# Designing a nanobody against a GerMN domain-containing protein

The target was a GerMN domain-containing protein from Jeotgalibacillus.

Target sequence: MSVSPERHWFEVAPQVEEVLGGMFSEYNGVTLDLDPEPTRLILNTSFSQSTQNVEESLSELIYAANQTLINLGDIPEDESYIIVVKGENEEELLRHVFNYDTGY

Starting nanobody, numbered sequentially along the chain: QVQLVESGGGVVQAGGSLRLSCAASGSISSIFGLAWYRQAPGNVRRLVAAIFNRSGRTNYEDSVRGRFTISRDNAENTVSLQMNSLKPEDTAIYYCNVDSSPFPNLGGGGSWGQGTQVTVSS

In silico complex, binder last:
């Protein structure tokens, strides 16, 4: 649990929290789920399937979260991770797997 | 492909203002997000501000929040960065970036401008 990739995830979560909280009023918090691999960055929100244009908002949320992770530069490039968006009542609304490779 | 043309850089005294502009052309109907990045000497390129093409939601680096404003003009396919209360720490090459996908590759993906120098003297 104290291996450096897990520590990097824990260090970046506050920055994701700040960015998303400033951009999305529907954003409620982030939870890291490190076991089993790959790491899941869980974005908790008040979105629901009935939210107008929800698919666009979910894509923007994941993009902003991932842009924040990339901009910080501390995520191991050779590891996959998953960003998960949960809505009201903890319903999973969307997930995206970010796979490492020489082009991603 | 999207082509980007940047303008508006220059030299300004601390406390002053500049407005950067970036005109996008080409496959512009697929643009998802637009952003300004900057690179100071000896540092990696970092996000300054971003705006989503359809929703208009914006994101700002902490050090520029409240001083810089990103905006876009859909009719002219331009993105601008109004920079107020400039500080010497804002000295950098500023780059325009557009992404056509919500899931870009590492490093911001998409297309980049050539960069424009901003120098803030104290």
């Amino acid at each position: 649990m104290s291996v450096s990739p897990e520590r990097h995830w824990f260090e970046v979560a506050p920055q994701v929290e700040e960015v998303l909280g400033g951009m999305f009023s529907e954003y409620n918090g982030v939870t890291l789920d490190l076991d089993p691999e790959p790491t899941r960055l869980i974005l908790n929100t008040s979105f629901s399937q009935s939210t107008q244009n929800v698919e666009e908002s979910l894509s923007e949320l994941i993009y902003a979260a991932n842009q924040t992770l990339i901009n910080l530069g501390d995520i191991p490039e050779d590891e996959s991770y998953i960003i998960v968006v949960k809505g009201e009542n903890e319903e999973e609304l969307l997930r995206h797997v970010f796979n490492y490779d020489t082009g991603y | 492909q999207v082509q980007l043309v940047e303008s508006g850089g220059g030299v300004v005294q601390a406390g002053g203002s500049l407005r950067l502009s970036c005109a996008a052309s080409g496959s512009i109907s697929s643009i998802f997000g637009l952003a300004w990045y900057r690179q100071a000497p000896g540092n990696v390129r970092r996000l300054v501000a971003a705006i989503f093409n359809r929703s208009g939601r914006t994101n700002y680096e902490d050090s520029v929040r409240g001083r810089f404003t990103i905006s876009r003009d859909n009719a002219e396919n331009t993105v601008s960065l109004q920079m107020n209360s400039l500080k010497p720490e804002d000295t950098a090459i500023y780059y325009c970036n557009v992404d056509s996908s919500p899931f870009p590759n590492l490093g911001g993906g998409g297309s980049w401008g050539q960069g424009t120098q901003v120098t803030v003297s104290s």

Nothing here was measured: the structures were computed, and every statement about binding was inferred from them.

## CDR2 and the acidic patch

Round 1 made S55A in the nanobody's CDR2, and the modelled interface deteriorated sharply. S55 had hydrogen-bonded to target E60 and, through its backbone, to target E56. The mutant could not be placed on the target with confidence. Alanine lacks only serine's hydroxyl, so that group probably helped seat the loop against these acidic residues. The starting design remained the incumbent.

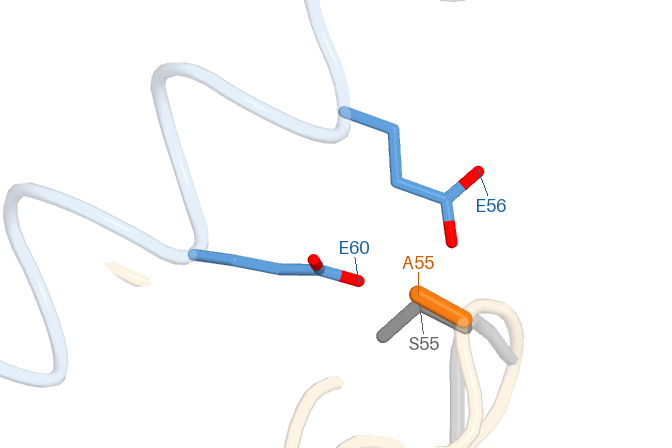
S55A near target E56 and E60, with the old side chain in gray, the new one in orange and target residues in blue. Throughout, dashed lines are the polar contacts of just the one model drawn; the text counts only contacts that most of the models share.

## CDR3 and CDR1 around target Y63

In round 2, the CDR3 mutation P102Y was predicted to diminish binding. Tyrosine lay against target S59, as proline had, but nanobody F32 lost its own contact with that serine. The larger ring may have crowded its neighbour without reaching anything new. The mutation was dropped.

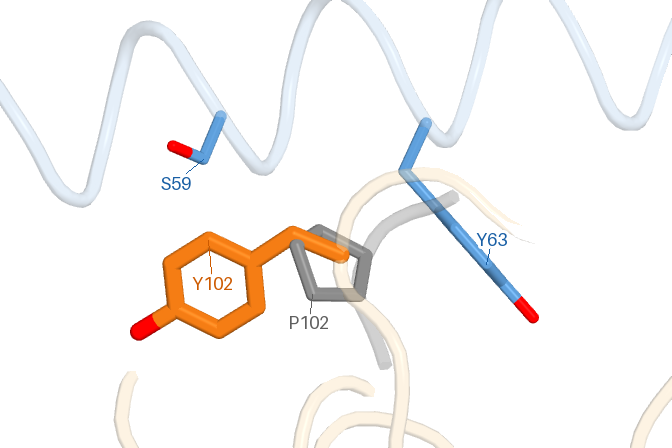
P102Y with target S59 and Y63.

Round 3 combined G33Q in CDR1 with F103Y and G109H in CDR3, and the modelled interface improved. Glycine 33 had made no lasting contact, whereas glutamine rested on target Y63 and hydrogen-bonded to target Q67, a natural pairing of amides. Y103 kept phenylalanine's contact with target H96 but not those with I62 and F98, and H109 only grazed target I70. Elsewhere, nanobody F52 reached target A64, while R57 lost its hydrogen bond to the backbone of target M23. The glutamine offered the most obvious explanation, though the mutations were not separated. All three passed into the new incumbent.

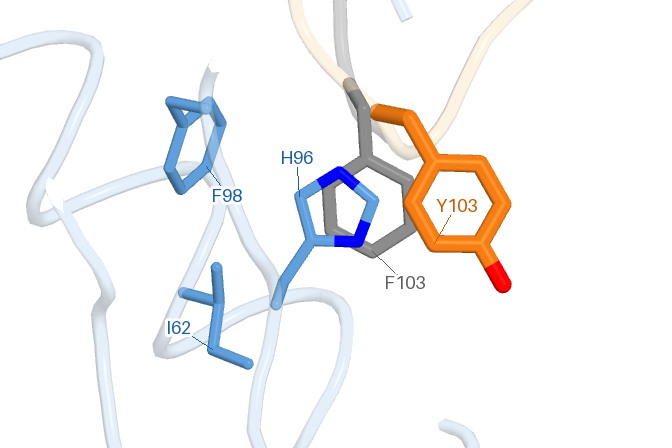
F103Y with target I62, H96 and F98.

Q33W, R57T and P104M, made together in round 4, were predicted to impair binding severely. Tryptophan covered target Y63 and Q67 but lacked glutamine's hydrogen bond. In CDR2, threonine touched target M23, giving up arginine's packing on F24 and its salt bridge to E60. In CDR3, methionine stayed on target Y63 but exchanged proline's contacts with N66 and F98 for one with I70. Any of these could have contributed, and none was kept.

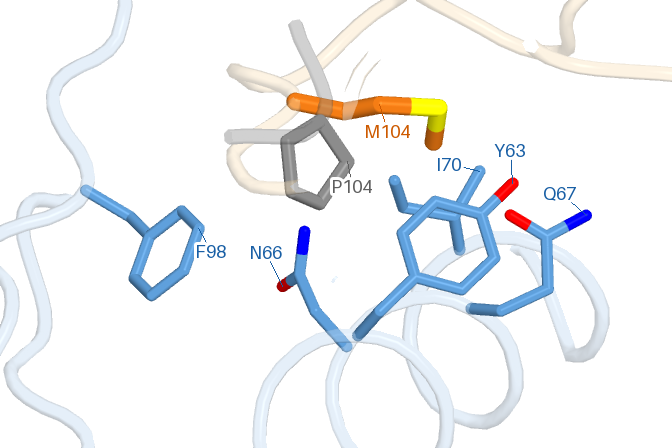
P104M with target Y63, N66, Q67, I70 and F98.

Round 5 made P102G, which was predicted to boost binding. Proline had only brushed target S59 and Y63, and glycine only brushed Y63, so the gains lay elsewhere. Nanobody P104 now also packed against target I62 and H96, as Y103 left H96, and R57 recovered its hydrogen bond to the backbone of target M23. A small, flexible residue probably let CDR3 settle more closely, consistent with tyrosine's poor showing here. This design became the incumbent.

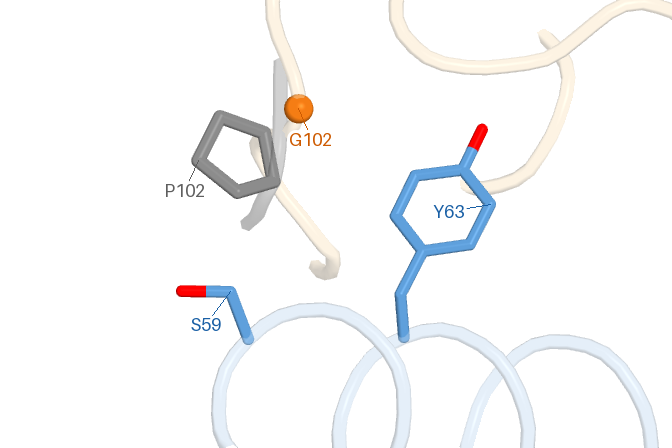
P102G with target S59 and Y63.

## The CDR2 arginines and residue 33 in CDR1

With R54S, R57Y and G102N in round 6, the modelled interface deteriorated badly. In the incumbent, R54 lay against target E56, while R57 packed on target M23 and F24, hydrogen-bonded to the M23 backbone and formed salt bridges with E26 and E60. The mutant gave no reliable binding geometry to compare. Removing positive charge opposite an acidic surface was a plausible cause, although the loss of G102 could also have mattered. The incumbent stood.

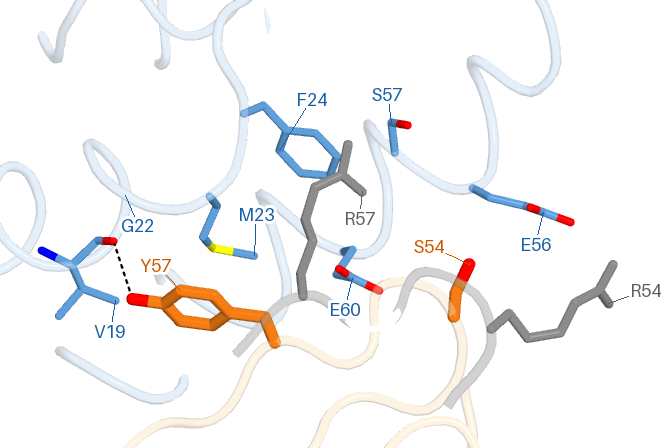
R57Y and R54S with target residues including M23, F24, E56 and E60.

Round 7 tried Q33V alone, and it was predicted to impair binding. Valine still touched target Y63, but its nonpolar side chain could not hydrogen-bond to target Q67. Framework Y37 also lost its bond to Q67, and a new one from nanobody N59 apparently did not compensate. Glutamine was retained.

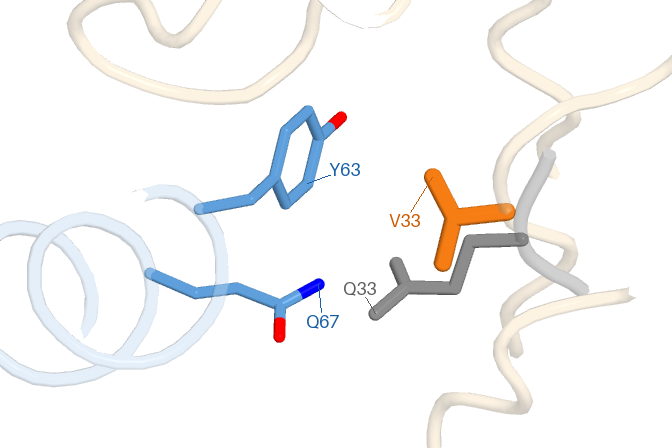
Q33V with target Y63 and Q67.

The modelled interface also deteriorated with Q33W in round 8. The indole spread over target M23, Y63 and Q67, again without glutamine's hydrogen bond. The framework contacts rearranged: Y37 switched from target Q67 to N71, R46 released the N71 backbone, and L47 came off Q67. Since smaller and larger hydrophobic residues both fell short, glutamine's value probably lay in a polar tip that fitted the network around target Q67. It stayed in place.

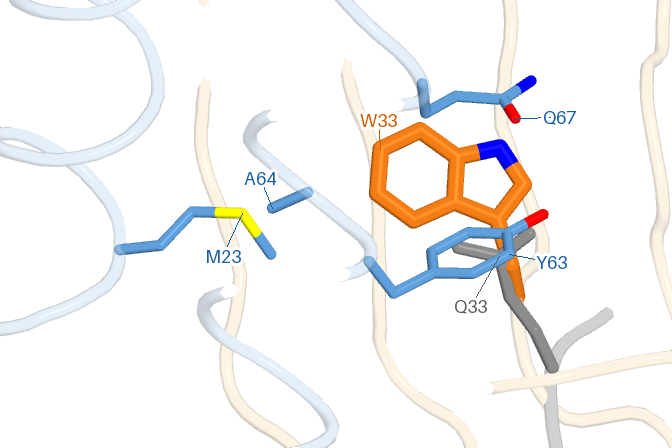
Q33W with target M23, Y63, A64 and Q67.

## CDR2 and its neighbours over target M23 and E60

Round 9 changed three consecutive CDR2 residues, R57Y, T58V and N59I, and was predicted to diminish binding greatly. Tyrosine lay across target V19, G22 and M23, without arginine's salt bridges or hydrogen bond. Valine lost threonine's faint touch on target M23, and isoleucine packed on target V19 where asparagine had met M23. The new hydrophobic contacts seemed a poor trade for charge pairing, and the set was discarded.

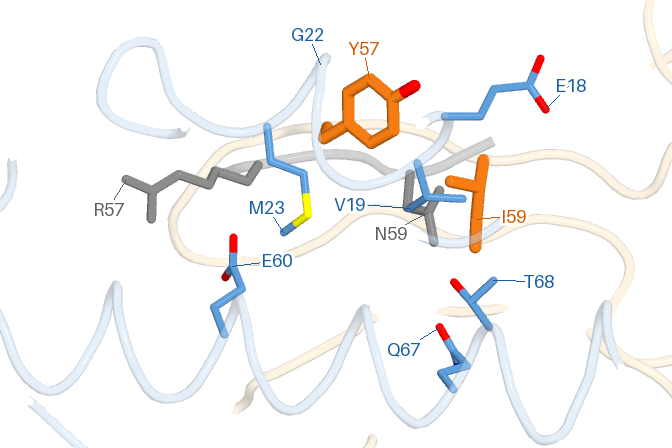
R57Y and N59I with target residues including V19, G22, M23 and E60.

F52K, R57V and G102Y followed in round 10, and the modelled interface deteriorated drastically. F52 in CDR2 had been nestled among target M23, E60, Y63 and A64, a mostly nonpolar pocket that lysine would be expected to fill poorly. Valine removed R57's charge, and tyrosine restored bulk at 102. No dependable complex emerged, so the damage could not be apportioned. The incumbent was unchanged.

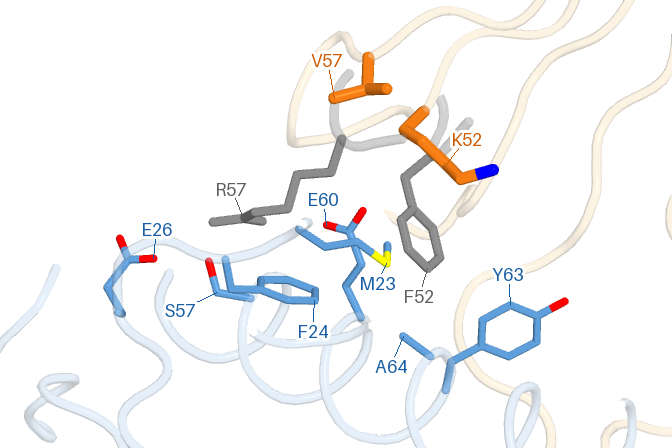
F52K and R57V with target residues including M23, E26, E60 and Y63.

In round 11, F32V, N59L and D99P together were predicted to impair binding heavily. F32 in CDR1 had covered target S59, E60 and Y63, and D99 in CDR3 had packed on and hydrogen-bonded to Y63. Neither replacement held a stable contact. Leucine 59 added target Y63 and A64 to its contact with M23, but the nanobody shifted, breaking the bonds from Q33 and Y37 to target Q67 and from R46 to target N71. Losing the partners around target Y63 may have unseated it. None of the three was carried forward.

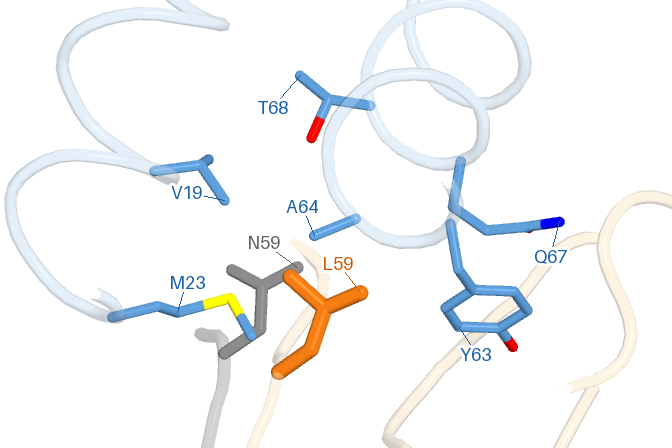
N59L with target residues including M23, Y63, A64 and Q67.

Round 12 brought together R57Y, N59I and G102I, with a steep predicted drop in binding. Tyrosine again traded the salt bridges for packing on target V19, G22 and M23. I59 left target M23 for A64 and Q67, while I102 reached target E55 and E56 and made a backbone hydrogen bond to target S59. The nanobody moved and lost the same bonds to target Q67 and N71 as in round 11. The fresh contacts presumably reflected a less favorable seating, and the incumbent was kept.

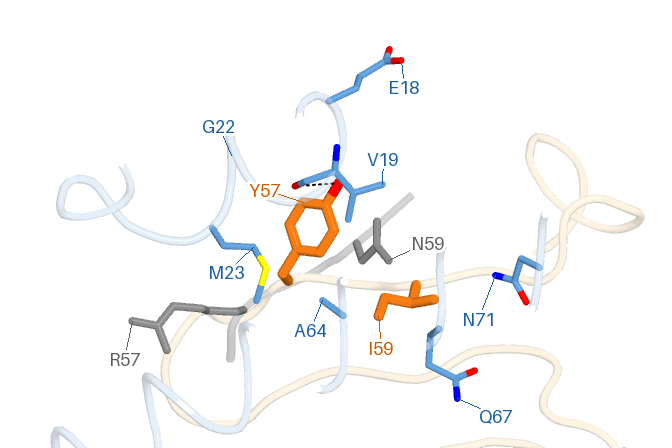
R57Y and N59I with target residues including V19, M23, A64 and Q67.

Round 13 isolated the arginine with R57G, which was predicted to diminish binding. Glycine scarcely reached target M23, and the salt bridges were gone. Nanobody R54 and S55 found new contacts nearby, but the framework bonds from Y37 to target Q67 and from L47 to target N71 disappeared. R57 therefore seemed to steady more than its own corner, and it was retained. The penalty was smaller than in the earlier combinations, suggesting that losing arginine was not their only problem.

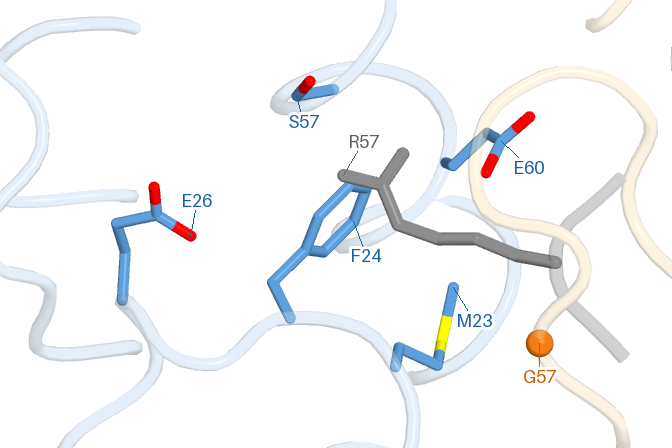
R57G with target M23, F24, E26, S57 and E60.

## CDR3 and the target's strand

G108S, in round 14, left the modelled interface essentially unchanged. Neither glycine nor serine engaged the target consistently, so the added hydroxyl probably had nothing to act on. The incumbent kept its glycine.

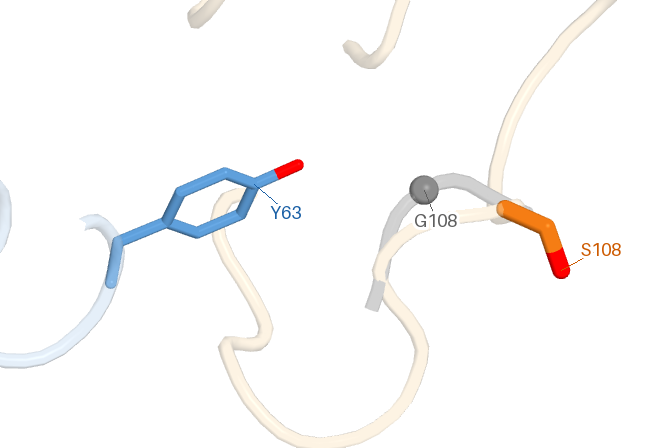
G108S with target Y63.

Round 15 made Y103I, and predicted binding stayed about level. Both side chains merely skimmed target Y63. With G102 present and P104 covering target I62, H96 and F98, position 103 apparently no longer needed an aromatic ring. Tyrosine stayed.

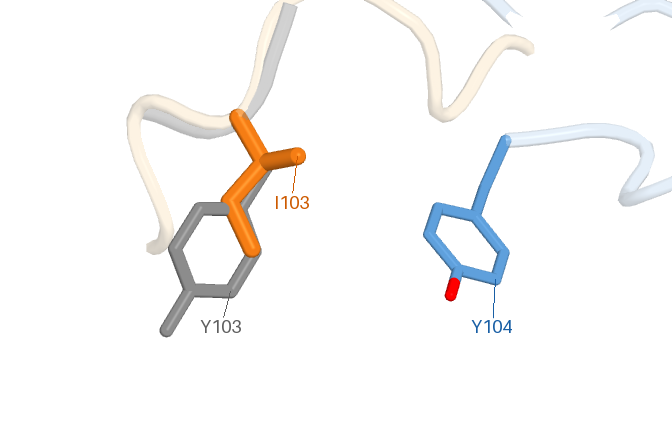
Y103I with target Y104.

The combination of S55D, Y103N and N105Q in round 16 was predicted to impair binding profoundly. S55 had hydrogen-bonded to target E60, nanobody Y103 had been peripheral, and N105 had hydrogen-bonded to target H96 while resting on F98. The mutant could not be positioned reliably. Aspartate beside target E56 and E60 would be expected to repel them, and, like alanine, it lacked serine's hydroxyl. The longer glutamine might also have fitted the strand poorly. All three were set aside.

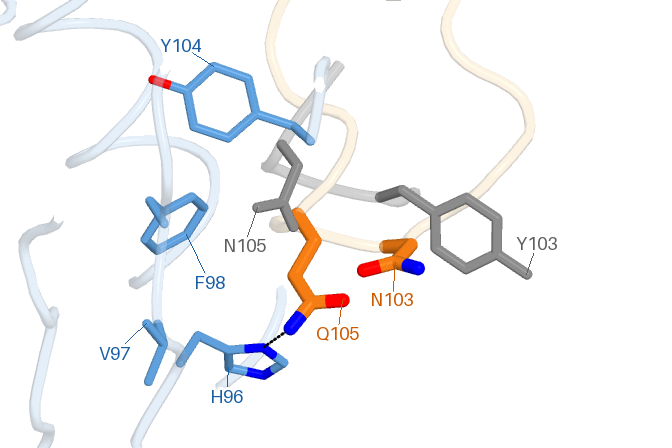
N105Q and Y103N with target H96, V97, F98 and Y104.

## The CDR2 side chains at 52 and 57

Round 17 introduced F52I, and the modelled interface deteriorated. Of phenylalanine's partners, target M23, E60, Y63 and A64, isoleucine kept only E60. Nanobody R54 gained a salt bridge to target E60, but Y37 lost its bond to target Q67, and F32 and R57 each lost some packing. Hydrophobicity alone seemed insufficient, with the pocket apparently needing the ring's breadth. F52 was kept.

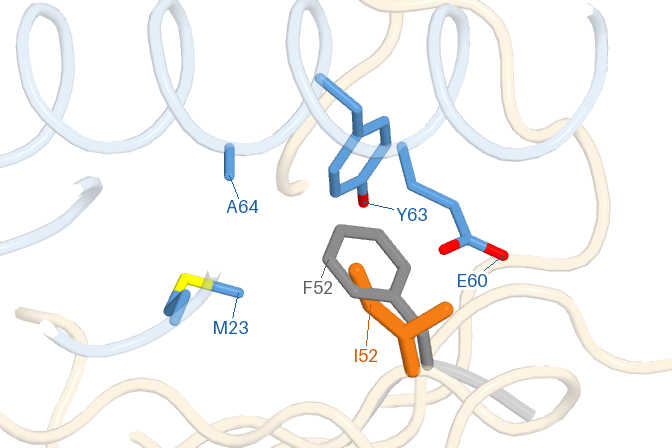
F52I with target M23, E60, Y63 and A64.

In round 18, R57K, G102Y and Y103S were jointly predicted to diminish binding. Lysine preserved the packing on target M23 and F24 and the hydrogen bond to the M23 backbone, but despite its charge it bridged to neither E26 nor E60. Y102 lay on target S59 and Y63, while nanobody D99 and P104 lost their packing on Y63. S103, like tyrosine, hardly met the target. Both the missing guanidinium and the bulk at 102 were plausible causes, and the incumbent held.

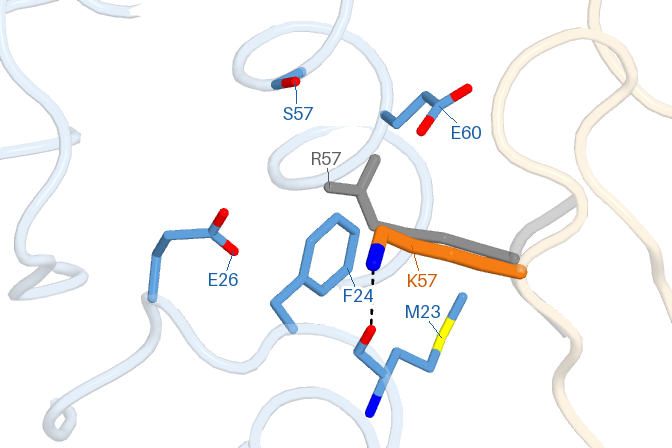
R57K with target M23, F24, E26, S57 and E60.

## What the target wants from a binder

The best design was that of round 5, carrying G33Q, P102G, F103Y and G109H. Its interface was modelled with confidence, and it was predicted to bind far better than the start.

Final nanobody: QVQLVESGGGVVQAGGSLRLSCAASGSISSIFQLAWYRQAPGNVRRLVAAIFNRSGRTNYEDSVRGRFTISRDNAENTVSLQMNSLKPEDTAIYYCNVDSSGYPNLGGHGSWGQGTQVTVSS

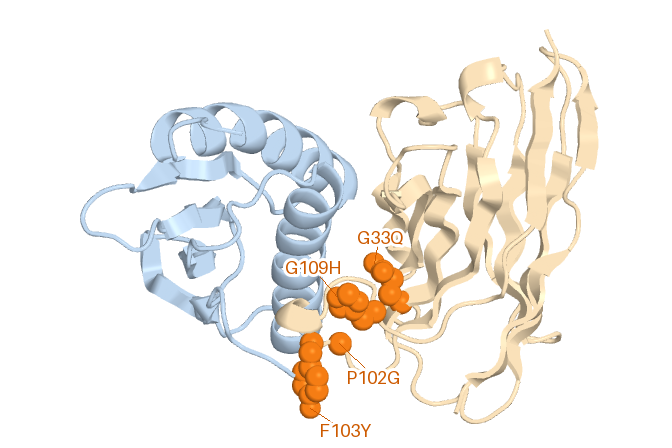
The whole final complex, with the target in pale blue, the nanobody in pale orange and side chains that differ from the start as orange spheres.

The predictions favored a binder that surrounded target Y63 and made polar contacts on either side. At the centre, they preferred a broad aromatic at nanobody position 52, accompanied by F32 and D99, although those two were only changed in combination. Toward target Q67 and N71, they favored glutamine at 33, supported by framework Y37, R46 and L47, which were never varied. At the acidic patch, they favored serine's hydroxyl at 55 for target E60, and arginine at 57, long enough to lie over target M23 and F24 while pairing with E26 and E60.

In CDR3, the models preferred glycine at 102, with P104 packed against target I62, Y63, H96 and F98 and N105 bonded to H96. Positions 103 and 108 tolerated the single substitutions tried, and the value of H109 remained unresolved.

The predictions argued against bulk at 102, hydrophobic replacements at 33, a smaller aliphatic residue at 52, and giving up the hydroxyl at 55 or the arginine at 57. Extra hydrophobic contact did not rescue any modelled design that had lost those polar anchors.